Two sequences are on the board, and the first is the target, the CRISPR-associated endoribonuclease Cas2 from Megasphaera elsdenii: MFLKVSWIDISEGIIYPAYFLEVVAVSVKKYKTLAIYDVVETKRRNKLVKCLQHYLIRIQKSAFEGDITPKQCKTLAKNAGSIIDPQEDLLRIYVIYDVGKLYDWGKRKAQPEEVIIV
The second is the starting binder, an antibody Fv with a heavy chain (HC) and a light chain (LC): VH: QVQLQQSGAELVKPGASVKISCKASGYTFDYVVDNWVKQRPGKGLEWIGQILAEEGIINYNGKFKGKATLTADKSSSTAYMQFSSLTSEDSAVYFCAREIYLDDDGFDYWGQGTTLTVSS VL: DIQMTQTTSSLSASLGDRVSISCRASQDVEGILNWYQQKPDGTVKLLIHYADELESGVPSRFSGSGFGTDYSLTITNLEQEDIATYFCQQESNLPLTFGAGTKLEIK

Co-folded model of the target and the binder:
């Protein structure tokens, strides 16, 4: 996401947008992402869990949820999809662009930490 | 074969900050997850967090949130863990441990450990 | 958080013996459980991942078993080099958690 910024001259008369760099770093938008699955074979299921937990947090036995960037969503979908056997397994990933009404019962684990870009 | 070499022992005062490094050498893989683990005598092993630098993902144990900061420099194959506001409870041996993303699960490679002593 | 309990903190056995080290999780970890060996000099090595999959280079006298909440590491034909502390670790849920360890001594 890009915002209008003032240019700042750094060297040789070239103006670079210092404000732009700060805004880009802060403005990387995250979307609530929900993954649900039913994987028959134990080894495939273990791999899928490890893949999902890098990006999301387990909210139920076969469900993971978190807030991640569009680039991370694409990578997650590619990697998770490569683990499952489409003839035996089910995997569904929702990317939620507009949060609607949420009804929630019970105690949930704390949400994962924000991604820090290095 | 991968070797993880950690920076040397640290002796610091309460309230200080410290940064521990973990440098990989030998053959390295494209995608790795670098984990950090605390060991105090009698308390076993505690997972601090992990960084998957290629994806820009850091996961912290909530117990260490705000205490530890994980970073990585991909060009030098070095992971870092910085502690702030140190207390005597932070005195421990700290390990970096690496797993290969999407290949073998578990911490395949361990550093030698870094002893941190926080004394008044 | 998932608590990992190793009820036996230390264990003494003779060379050639068979021993088992137990590990119990506070909830089902679905076999996403690892075993580590820490030698007296402090070095740590992965022995087993996914409850029963032996890591490359680990002697076949090591084996793992279990499901759900109950897991064990079995060592047969004990050797002097097996003097170490053994930790279980779950990777089913964040935060990742370890058992308190079981120290094995050869008498």
């Amino acid at each position: 996401m890009f915002l209008k910024v003032s240019w700042i001259d750094i060297s040789e008369g070239i103006i670079y947008p210092a404000y732009f760099l700060e805004v880009v770093a802060v403005s990387v938008k995250k979307y609530k992402t929900l993954a649900i699955y039913d994987v028959v074979e134990t080894k495939r299921r273990n791999k899928l869990v490890k893949c999902l937990q890098h990006y999301l947090i387990r909210i139920q036995k076969s469900a993971f949820e978190g807030d991640i960037t569009p680039k991370q969503c694409k990578t997650l979908a590619k990697n998770a999809g490569s683990i499952i056997d489409p003839q035996e397994d089910l995997l569904r990933i929702y990317v939620i662009y507009d949060v609607g009404k949420l009804y929630d019962w019970g105690k949930r684990k704390a949400q994962p930490e924000e991604v820090i870009i290095v | 074969q991968v070797q993880l070499q950690q920076s040397g022992a640290e002796l610091v005062k309460p309230g200080a900050s410290v940064k521990i490094s973990c440098k990989a050498s030998g053959y390295t893989f494209d995608y790795v997850v670098d984990n950090w683990v605390k060991q105090r005598p009698g308390k076993g092993l505690e997972w601090i967090g992990q960084i998957l630098a290629e994806e820009g993902i850091i996961n912290y144990n909530g117990k260490f949130k705000g205490k530890a900061t994980l970073t990585a420099d991909k060009s030098s194959s070095t992971a870092y863990m910085q502690f702030s506001s140190l207390t005597s409870e932070d005195s421990a041996v700290y390990f970096c441990a690496r797993e290969i993303y999407l290949d073998d699960d578990g911490f395949d490679y361990w550093g030698q450990g870094t002893t941190l002593t926080v004394s008044s | 958080d998932i608590q990992m309990t190793q009820t036996t903190s230390s264990l003494s056995a003779s060379l050639g013996d068979r021993v088992s080290i137990s590990c119990r999780a506070s909830q089902d970890v679905e076999g996403i459980l690892n075993w580590y060996q820490q030698k007296p000099d402090g070095t740590v090595k992965l022995l087993i991942h996914y409850a029963d999959e032996l890591e490359s280079g680990v002697p076949s006298r090591f084996s793992g078993s279990g499901f759900g909440t109950d897991y064990s590491l079995t060592i047969t034909n004990l050797e002097q080099e097996d003097i170490a502390t053994y930790f279980c670790q779950q990777e089913s849920n964040l935060p990742l958690t370890f058992g308190a360890g079981t120290k094995l001594e050869i008498k």

Everything said here about structure or binding is a model's computed prediction, and no experiment has tested it. Binder residues carry HC or LC, and each chain is numbered straight through from its first residue.

What does the binder face? Mostly one helical stretch of the target, from Thr42 to Tyr55, with Leu56, Ile57 and Arg58 just after it and a second helical stretch supplying Gln72, Thr75 and Asn79. It is a mixed surface: positive charge at Lys43, Arg45, Lys47, Lys50 and Arg58, polar groups at Asn46 and Gln53, rings at His54 and Tyr55, and a nonpolar spot at Val49. In the starting model, HC Glu99 and LC Glu91 both form salt bridges with target Lys50, HC CDR2 covers His54 and Tyr55, and the LC lies over Asn46, Val49, Gln53 and Arg58.

Take HC CDR2 first. What happens with the mutation HC Gly56 to Ile? Predicted binding is much weaker, and the starting design remains the best design so far. Gly56 only grazes target Gln72 and Ile116, and with Ile the model finds no binding arrangement it trusts. Glycine has no side chain to speak of, so the likely problem is the bulk of isoleucine in a place that had held almost nothing.

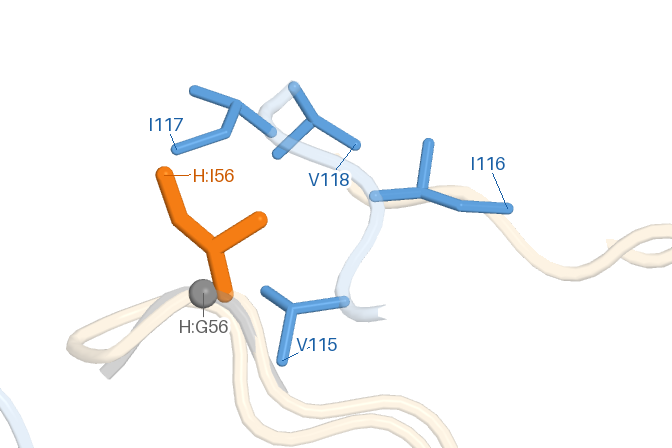
HC Gly56 to Ile, laid onto the earlier design's pose, near target Val115, Ile116, Ile117 and Val118, with the old side chain gray, the new one orange and the target's residues blue. These views use one predicted model apiece and draw its polar contacts as dashes; some don't hold up in repeat predictions, and the text doesn't count them.

Three residues along, what does HC Asn59 to Asp do? The mutation is predicted to be strongly deleterious, so Asn59 stays. The Asn side chain hydrogen-bonds to the backbone of target His54; in the Asp mutant there is no reliable pose left in which to look for that bond. The two side chains are nearly the same size, so the new negative charge, and the loss of the amide, are the likelier cause.

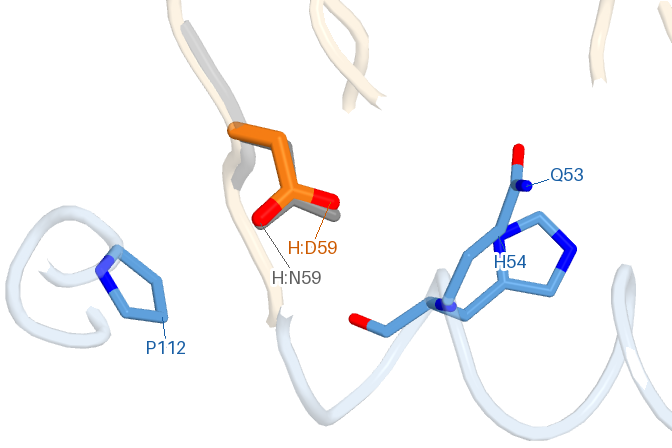
HC Asn59 to Asp, laid onto the earlier design's pose, with target Gln53, His54 and Pro112.

Now the light chain, with two mutations at once: what do LC Asp28 to Asn in CDR1 and LC Leu94 to Asp in CDR3 do together? The double mutant is far less likely to bind, by the model, and neither change is kept. Before, Asp28 makes only slight contact with target Lys61, while Leu94 lies against target Gln53. Afterwards the predicted complex is too uncertain to read. Swapping a nonpolar side chain for a charged one at 94 is a plausible cause, but this mutant alone cannot divide the blame.

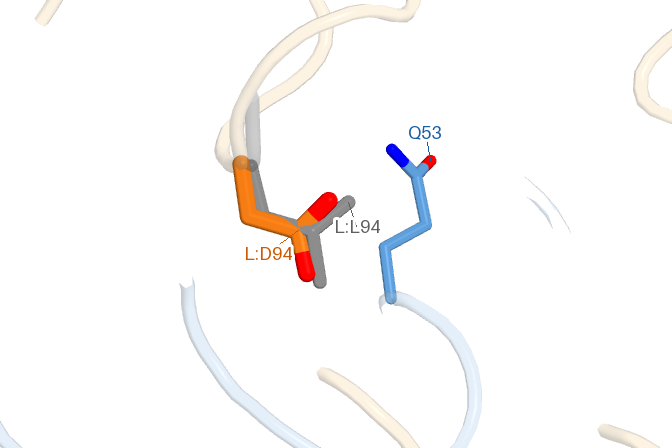
LC Leu94 to Asp, laid onto the earlier design's pose, beside target Gln53.

What if LC Asp28 changes alone, and more drastically, to Arg? Predicted binding is essentially unchanged, and the best design so far keeps its Asp. The slight contact with target Lys61 disappears, and Arg28 finds no lasting partner. Even a full reversal of charge matters little here, presumably because the position does so little at the interface. That makes Asn28 a less likely culprit in the double mutant, without clearing it.

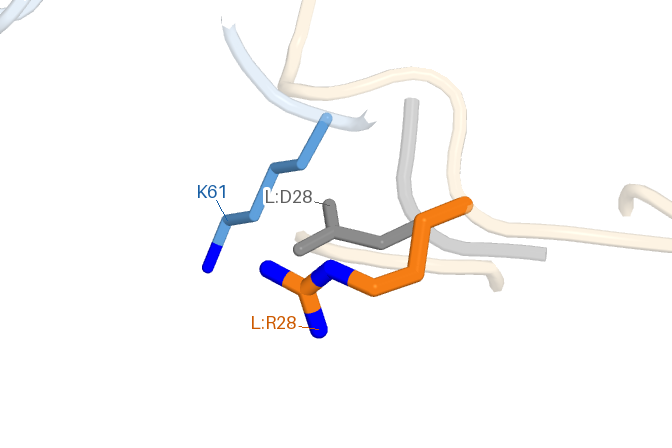
LC Asp28 to Arg, near target Lys61.

Back in HC CDR2, can Glu55 become Leu? The model says no: predicted binding is drastically reduced, and Glu55 stays. This residue is busy. Its side chain hydrogen-bonds to target Tyr55 and rests against Tyr55 and Thr75, while its backbone hydrogen-bonds to target Gln72. No dependable pose survives the mutation. Leucine could still offer nonpolar contact, but it cannot replace the carboxylate's hydrogen bond, which is probably what is missed.

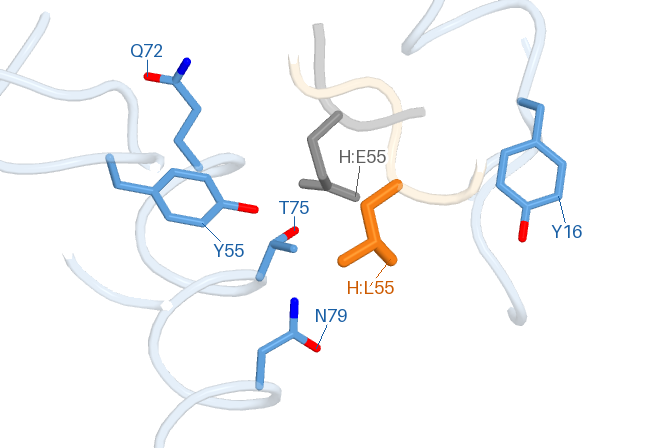
HC Glu55 to Leu, with target Tyr16, Tyr55, Gln72, Thr75 and Asn79.

The light chain faces target Arg58, so would an acid at LC Ser92, the mutation Ser92 to Glu, be welcome? On the prediction, it is not: the mutant is much less likely to bind, and Ser92 is retained. Ser92 uses its backbone to hydrogen-bond with target Gln53 and Arg58, and its small side chain adds another bond to Arg58. With Glu the model settles on no credible pose. Opposite charges attract, but the larger side chain may not fit where serine does.

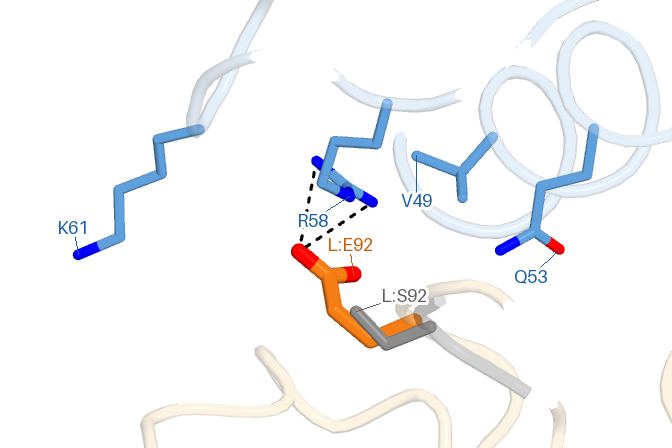
LC Ser92 to Glu, with target Val49, Gln53, Arg58 and Lys61.

What does LC Ile32 in CDR1 contribute, if we cut it down to Ser? Very little changes: the mutation is predicted to be about neutral, and Ile32 stays in the best design so far. Ile32 sits against target Asn46 and Val49, whereas Ser32 only brushes Asn46 and Lys50. Elsewhere LC Glu30 gains a salt bridge with target Arg45 and a backbone hydrogen bond to Asn46, while LC Ser92 loses its side-chain bond to Arg58. The new polar contacts may make up for the lost nonpolar ones.

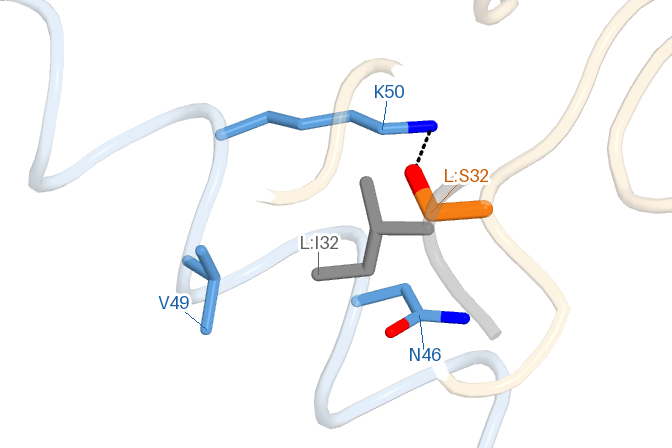
LC Ile32 to Ser, with target Asn46, Val49 and Lys50.

Suppose the same residue stays nonpolar but changes shape, LC Ile32 to Leu? Predicted binding is stronger, and this mutant becomes the best design so far. Leu32 keeps the contacts with target Asn46 and Val49 and adds Lys50. Both side chains have the same number of carbons, so the gain probably comes from how leucine's branching spreads them over the surface.

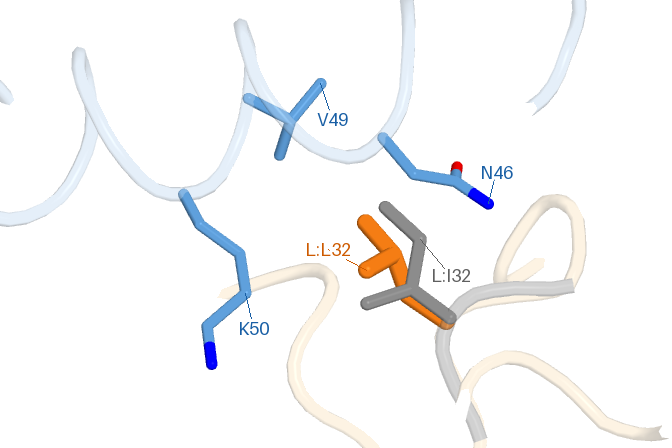
LC Ile32 to Leu, with target Asn46, Val49 and Lys50.

With Leu32 in place, what follows from HC Asp103 to Asn, in CDR3? Predicted binding holds level, and the mutation is not carried forward. Asp103 touches target Lys47 only lightly, and Asn103 has no stable contact at all. Meanwhile LC Tyr50 comes to lie on target Lys43, LC Asp52 forms a salt bridge with that same lysine, and LC Ser92 loses its side-chain bond to Arg58. Removing a negative charge near a lysine might sound costly, but this acid was hardly engaged with it.

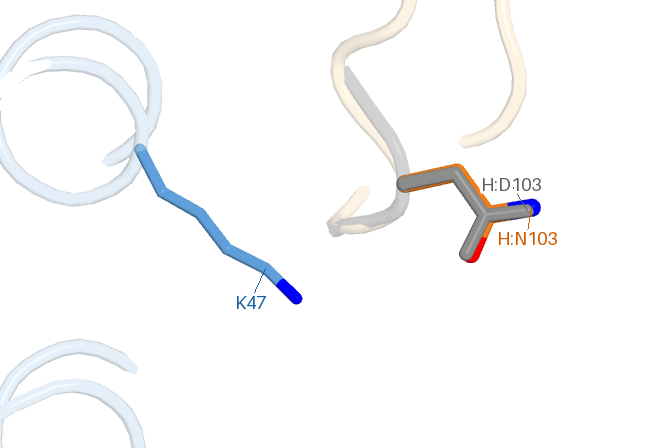
HC Asp103 to Asn, near target Lys47.

If leucine suits LC position 32, does a larger, aromatic residue suit it too, as in Leu32 to Tyr? The mutation is predicted to diminish binding severely, and Leu32 remains. The contacts of Leu32 with target Asn46, Val49 and Lys50 give way to a model with no convincing pose. Serine was tolerated here, so a polar group is not forbidden in itself; the size of the ring is the likelier trouble.

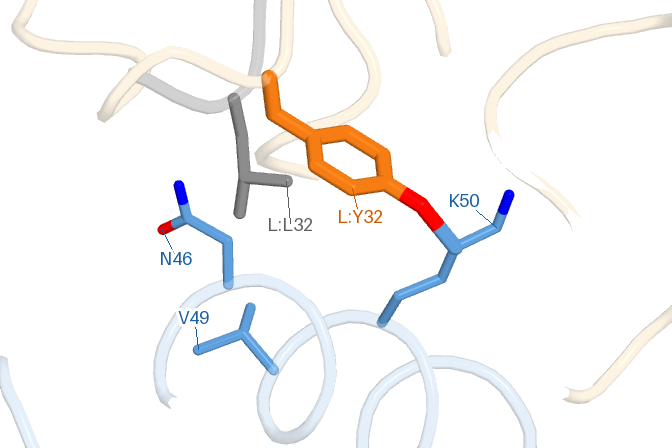
LC Leu32 to Tyr, with target Asn46, Val49 and Lys50.

What about trimming a nonpolar residue in HC CDR2, Ile57 to Thr? Predicted binding is far weaker, and Ile57 is kept. In the best design so far, Ile57 lies against target His54, Tyr55 and Gln72. Threonine is also branched, but it is smaller and more polar, and with it the predicted interface can no longer be trusted. The loss of nonpolar surface against the two rings is a reasonable explanation.

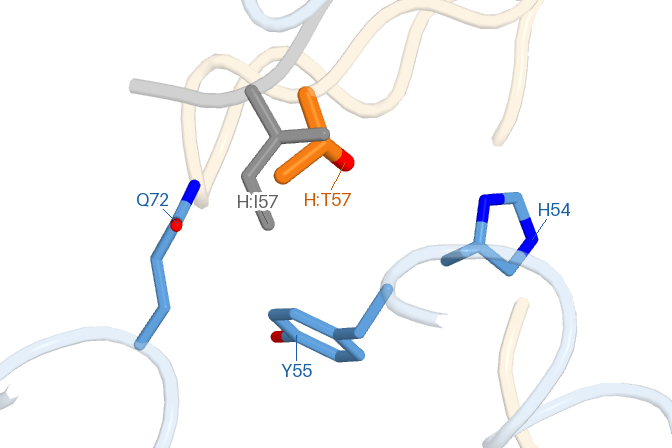
HC Ile57 to Thr, with target His54, Tyr55 and Gln72.

HC Val33, in CDR1, also meets His54; can it be Pro? By the model this mutant is far less likely to bind, and the valine stays. Val33 rests against target His54, and no trustworthy pose remains once it is replaced. Proline is still nonpolar, so the fault probably lies in its rigid ring, which restricts the backbone of the loop.

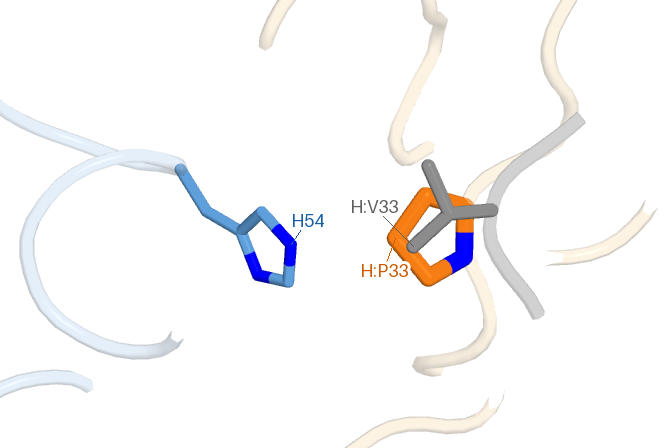
HC Val33 to Pro, beside target His54.

Now another pair, one mutation in each chain: what do HC Tyr101 to Val and LC Leu94 to Arg do together? Predicted binding is improved, and both enter the best design so far. On the heavy chain there is an apparent sacrifice: Tyr101 lies on target His54 and Tyr55 and hydrogen-bonds to Tyr55 and Asn79, while Val101 merely grazes Asn79. On the light chain, Leu94 has only a faint contact with target Gln53. Arg94 lies against Gln53, its side chain hydrogen-bonds to the backbones of Gln53 and Leu56, and its own backbone bonds to Gln53.

Other contacts shift as well. HC Leu102 reaches target Ile83, LC Glu30 pairs with Arg58 and LC Tyr50 covers Lys43, while HC Gln50 loses its bond to His54, HC Ile57 its contact with His54, and LC Ser92 its backbone bond to Gln53. The long, polar arginine probably helps, but the two mutations came together, so neither can be given the credit.

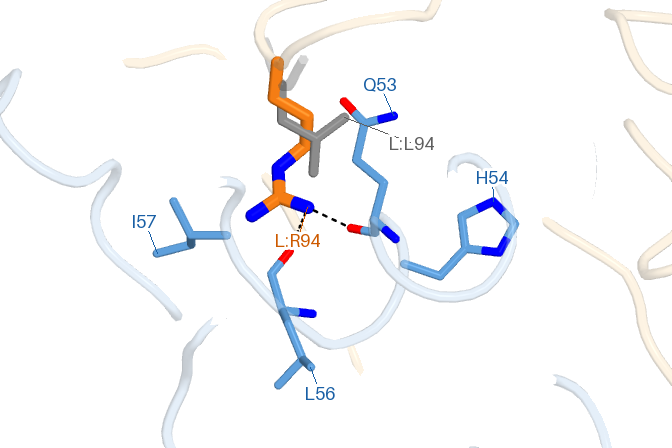
LC Leu94 to Arg, with target Gln53, His54, Leu56 and Ile57.

Does the improved background make room for a large ring at LC position 32, with Leu32 to Trp? Predicted binding falls steeply, and Leu32 stays. Leucine's contacts with target Asn46, Val49 and Lys50 are again replaced by a complex the model cannot place with confidence. As with tyrosine, bulk is the simplest explanation.

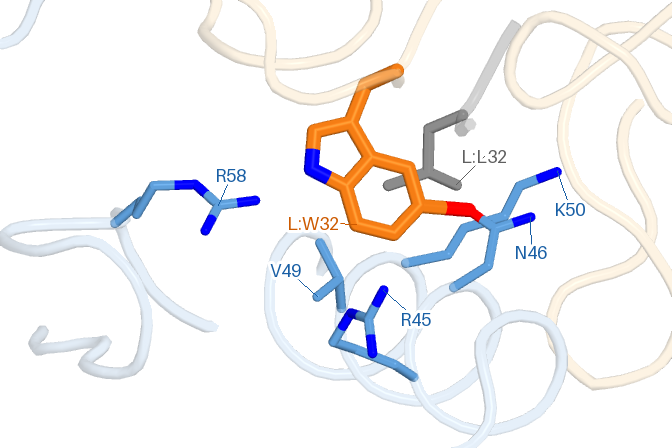
LC Leu32 to Trp, with target Arg45, Asn46, Val49, Lys50 and Arg58.

A ring can be tried on the other chain: what does HC Asp104 to Tyr do in CDR3? The mutation is predicted to boost binding, and it joins the best design so far. Asp104 has no lasting contact with the target, whereas Tyr104 lies over target Lys47, Cys51 and Ile83. Alongside this, HC Tyr31 hydrogen-bonds to target Asn79 and the backbone of HC Asp105 to Lys50, though HC Leu102 gives up its contacts with Asn79 and Ile83. A broad aromatic side chain probably covers surface that the short acid left bare.

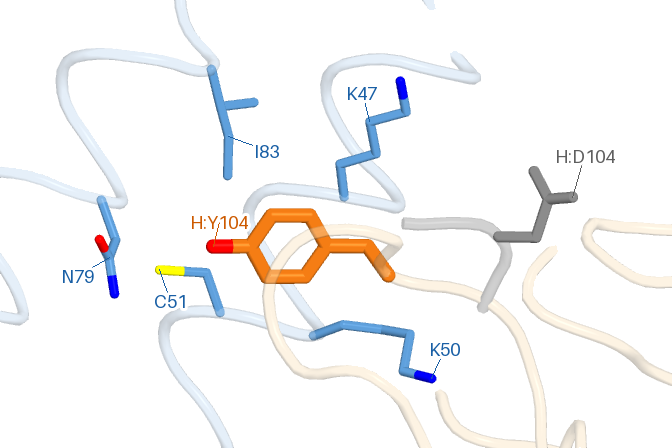
HC Asp104 to Tyr, with the old binder laid onto the new pose, near target Lys47, Lys50, Cys51, Asn79 and Ile83.

What of two gentle changes on the light chain, Val29 to Ile and Ser92 to Thr, made together? The pair is predicted to be roughly neutral, and neither is adopted. Residue 29 has no steady contact before or after, and residue 92 keeps its backbone hydrogen bond to target Arg58. Around them, LC Glu30 trades its salt bridge with Arg58 for one with Arg45 and adds a backbone bond to Asn46, LC Asn93 bonds to Arg58, and LC Tyr50 lets go of Lys43. Each mutation adds just one methyl-sized group, which may be why so little changes overall.

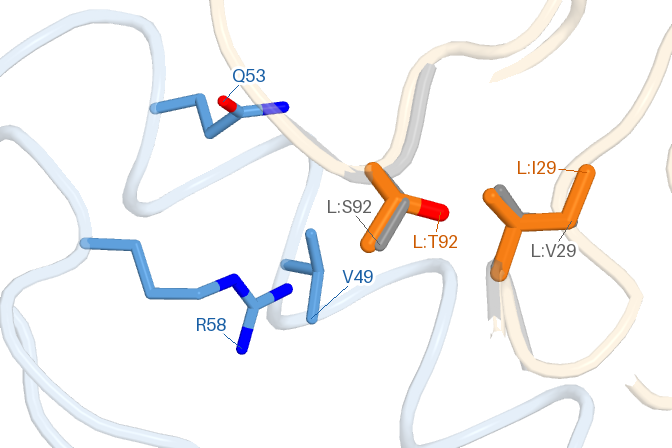
LC Val29 to Ile and LC Ser92 to Thr, with target Val49, Gln53 and Arg58.

And if HC Gly106, in CDR3, becomes Leu? Predicted binding is weaker, though here the model still gives a readable pose; Gly106 stays. Where glycine barely meets target Lys50, Leu106 lies against it. HC Glu99 gains a hydrogen bond to His54, HC Val101 a contact with His54, and LC Glu30 a salt bridge with Lys61. Against that, HC Asp105 loses its backbone bond to Lys50, LC Leu32 its contact with Lys50, and LC Tyr50 its contact with Lys43. With gains and losses on both sides, the contacts alone do not explain the drop.

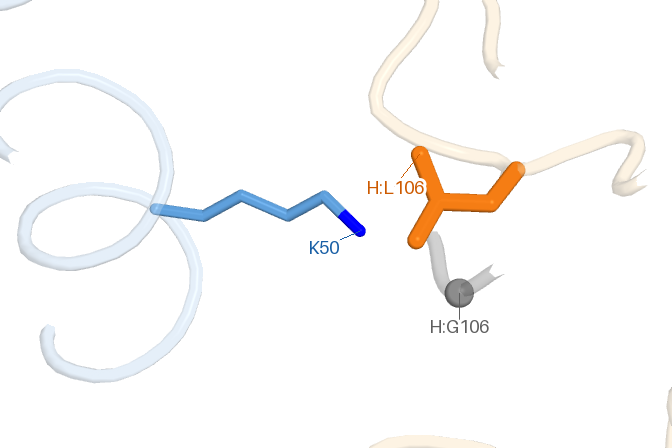
HC Gly106 to Leu, with the old binder laid onto the new pose, near target Lys50.

So where do we stand? The best design overall carries four mutations, LC Ile32 to Leu, HC Tyr101 to Val, LC Leu94 to Arg and HC Asp104 to Tyr, and its predicted binding is far stronger than the starting design's: VH: QVQLQQSGAELVKPGASVKISCKASGYTFDYVVDNWVKQRPGKGLEWIGQILAEEGIINYNGKFKGKATLTADKSSSTAYMQFSSLTSEDSAVYFCAREIVLDYDGFDYWGQGTTLTVSS VL: DIQMTQTTSSLSASLGDRVSISCRASQDVEGLLNWYQQKPDGTVKLLIHYADELESGVPSRFSGSGFGTDYSLTITNLEQEDIATYFCQQESNRPLTFGAGTKLEIK

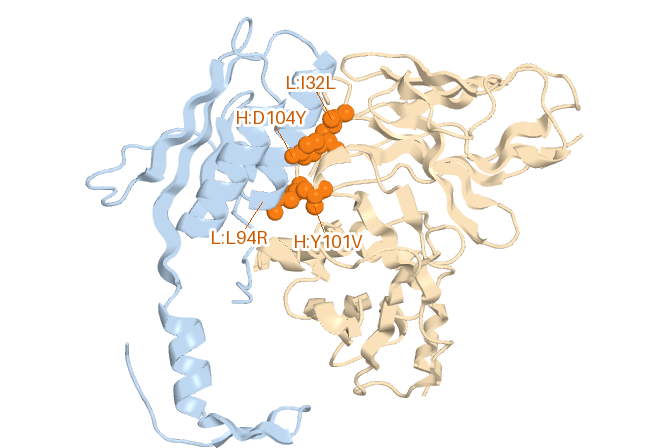
The whole final complex, with the target pale blue, the binder pale orange, and the side chains that differ from the start shown as orange spheres.

What, then, does this target want from a binder, as far as the predictions go? Around target His54 and Tyr55, they favor nonpolar side chains at HC Val33 and Ile57, an acid at HC Glu55 and a neutral amide at HC Asn59. Proline at 33, threonine at 57, leucine at 55 and aspartate at 59 are the changes to avoid. HC Gly56 is best left small, judging by isoleucine, and HC Gly106 appears to prefer glycine to leucine.

Over target Asn46, Val49 and Lys50, LC position 32 favors leucine. Isoleucine and serine are close to each other and somewhat behind it, and large rings look harmful. A ring is welcome instead at HC 104, where tyrosine covers Lys47, Cys51 and Ile83. Near Gln53 and Arg58, LC Ser92 should stay small: glutamate fares badly, while threonine is tolerated, at least alongside Ile29. At LC 94, arginine looks promising and aspartate risky, but each was tried only with a second mutation, and the same doubt covers valine at HC 101.

The target's positive charges also suggest keeping the binder's acids where they pair: HC Glu99 and LC Glu91 with Lys50, LC Asp52 with Lys43, and LC Glu30 with Arg58. None of these four was mutated, so that advice rests on the predicted contacts alone. Nor does every acid matter, since LC Asp28 and HC Asp103 can each be replaced with little predicted effect. The predictions favor judging a side chain by the contact it makes, not by its charge alone.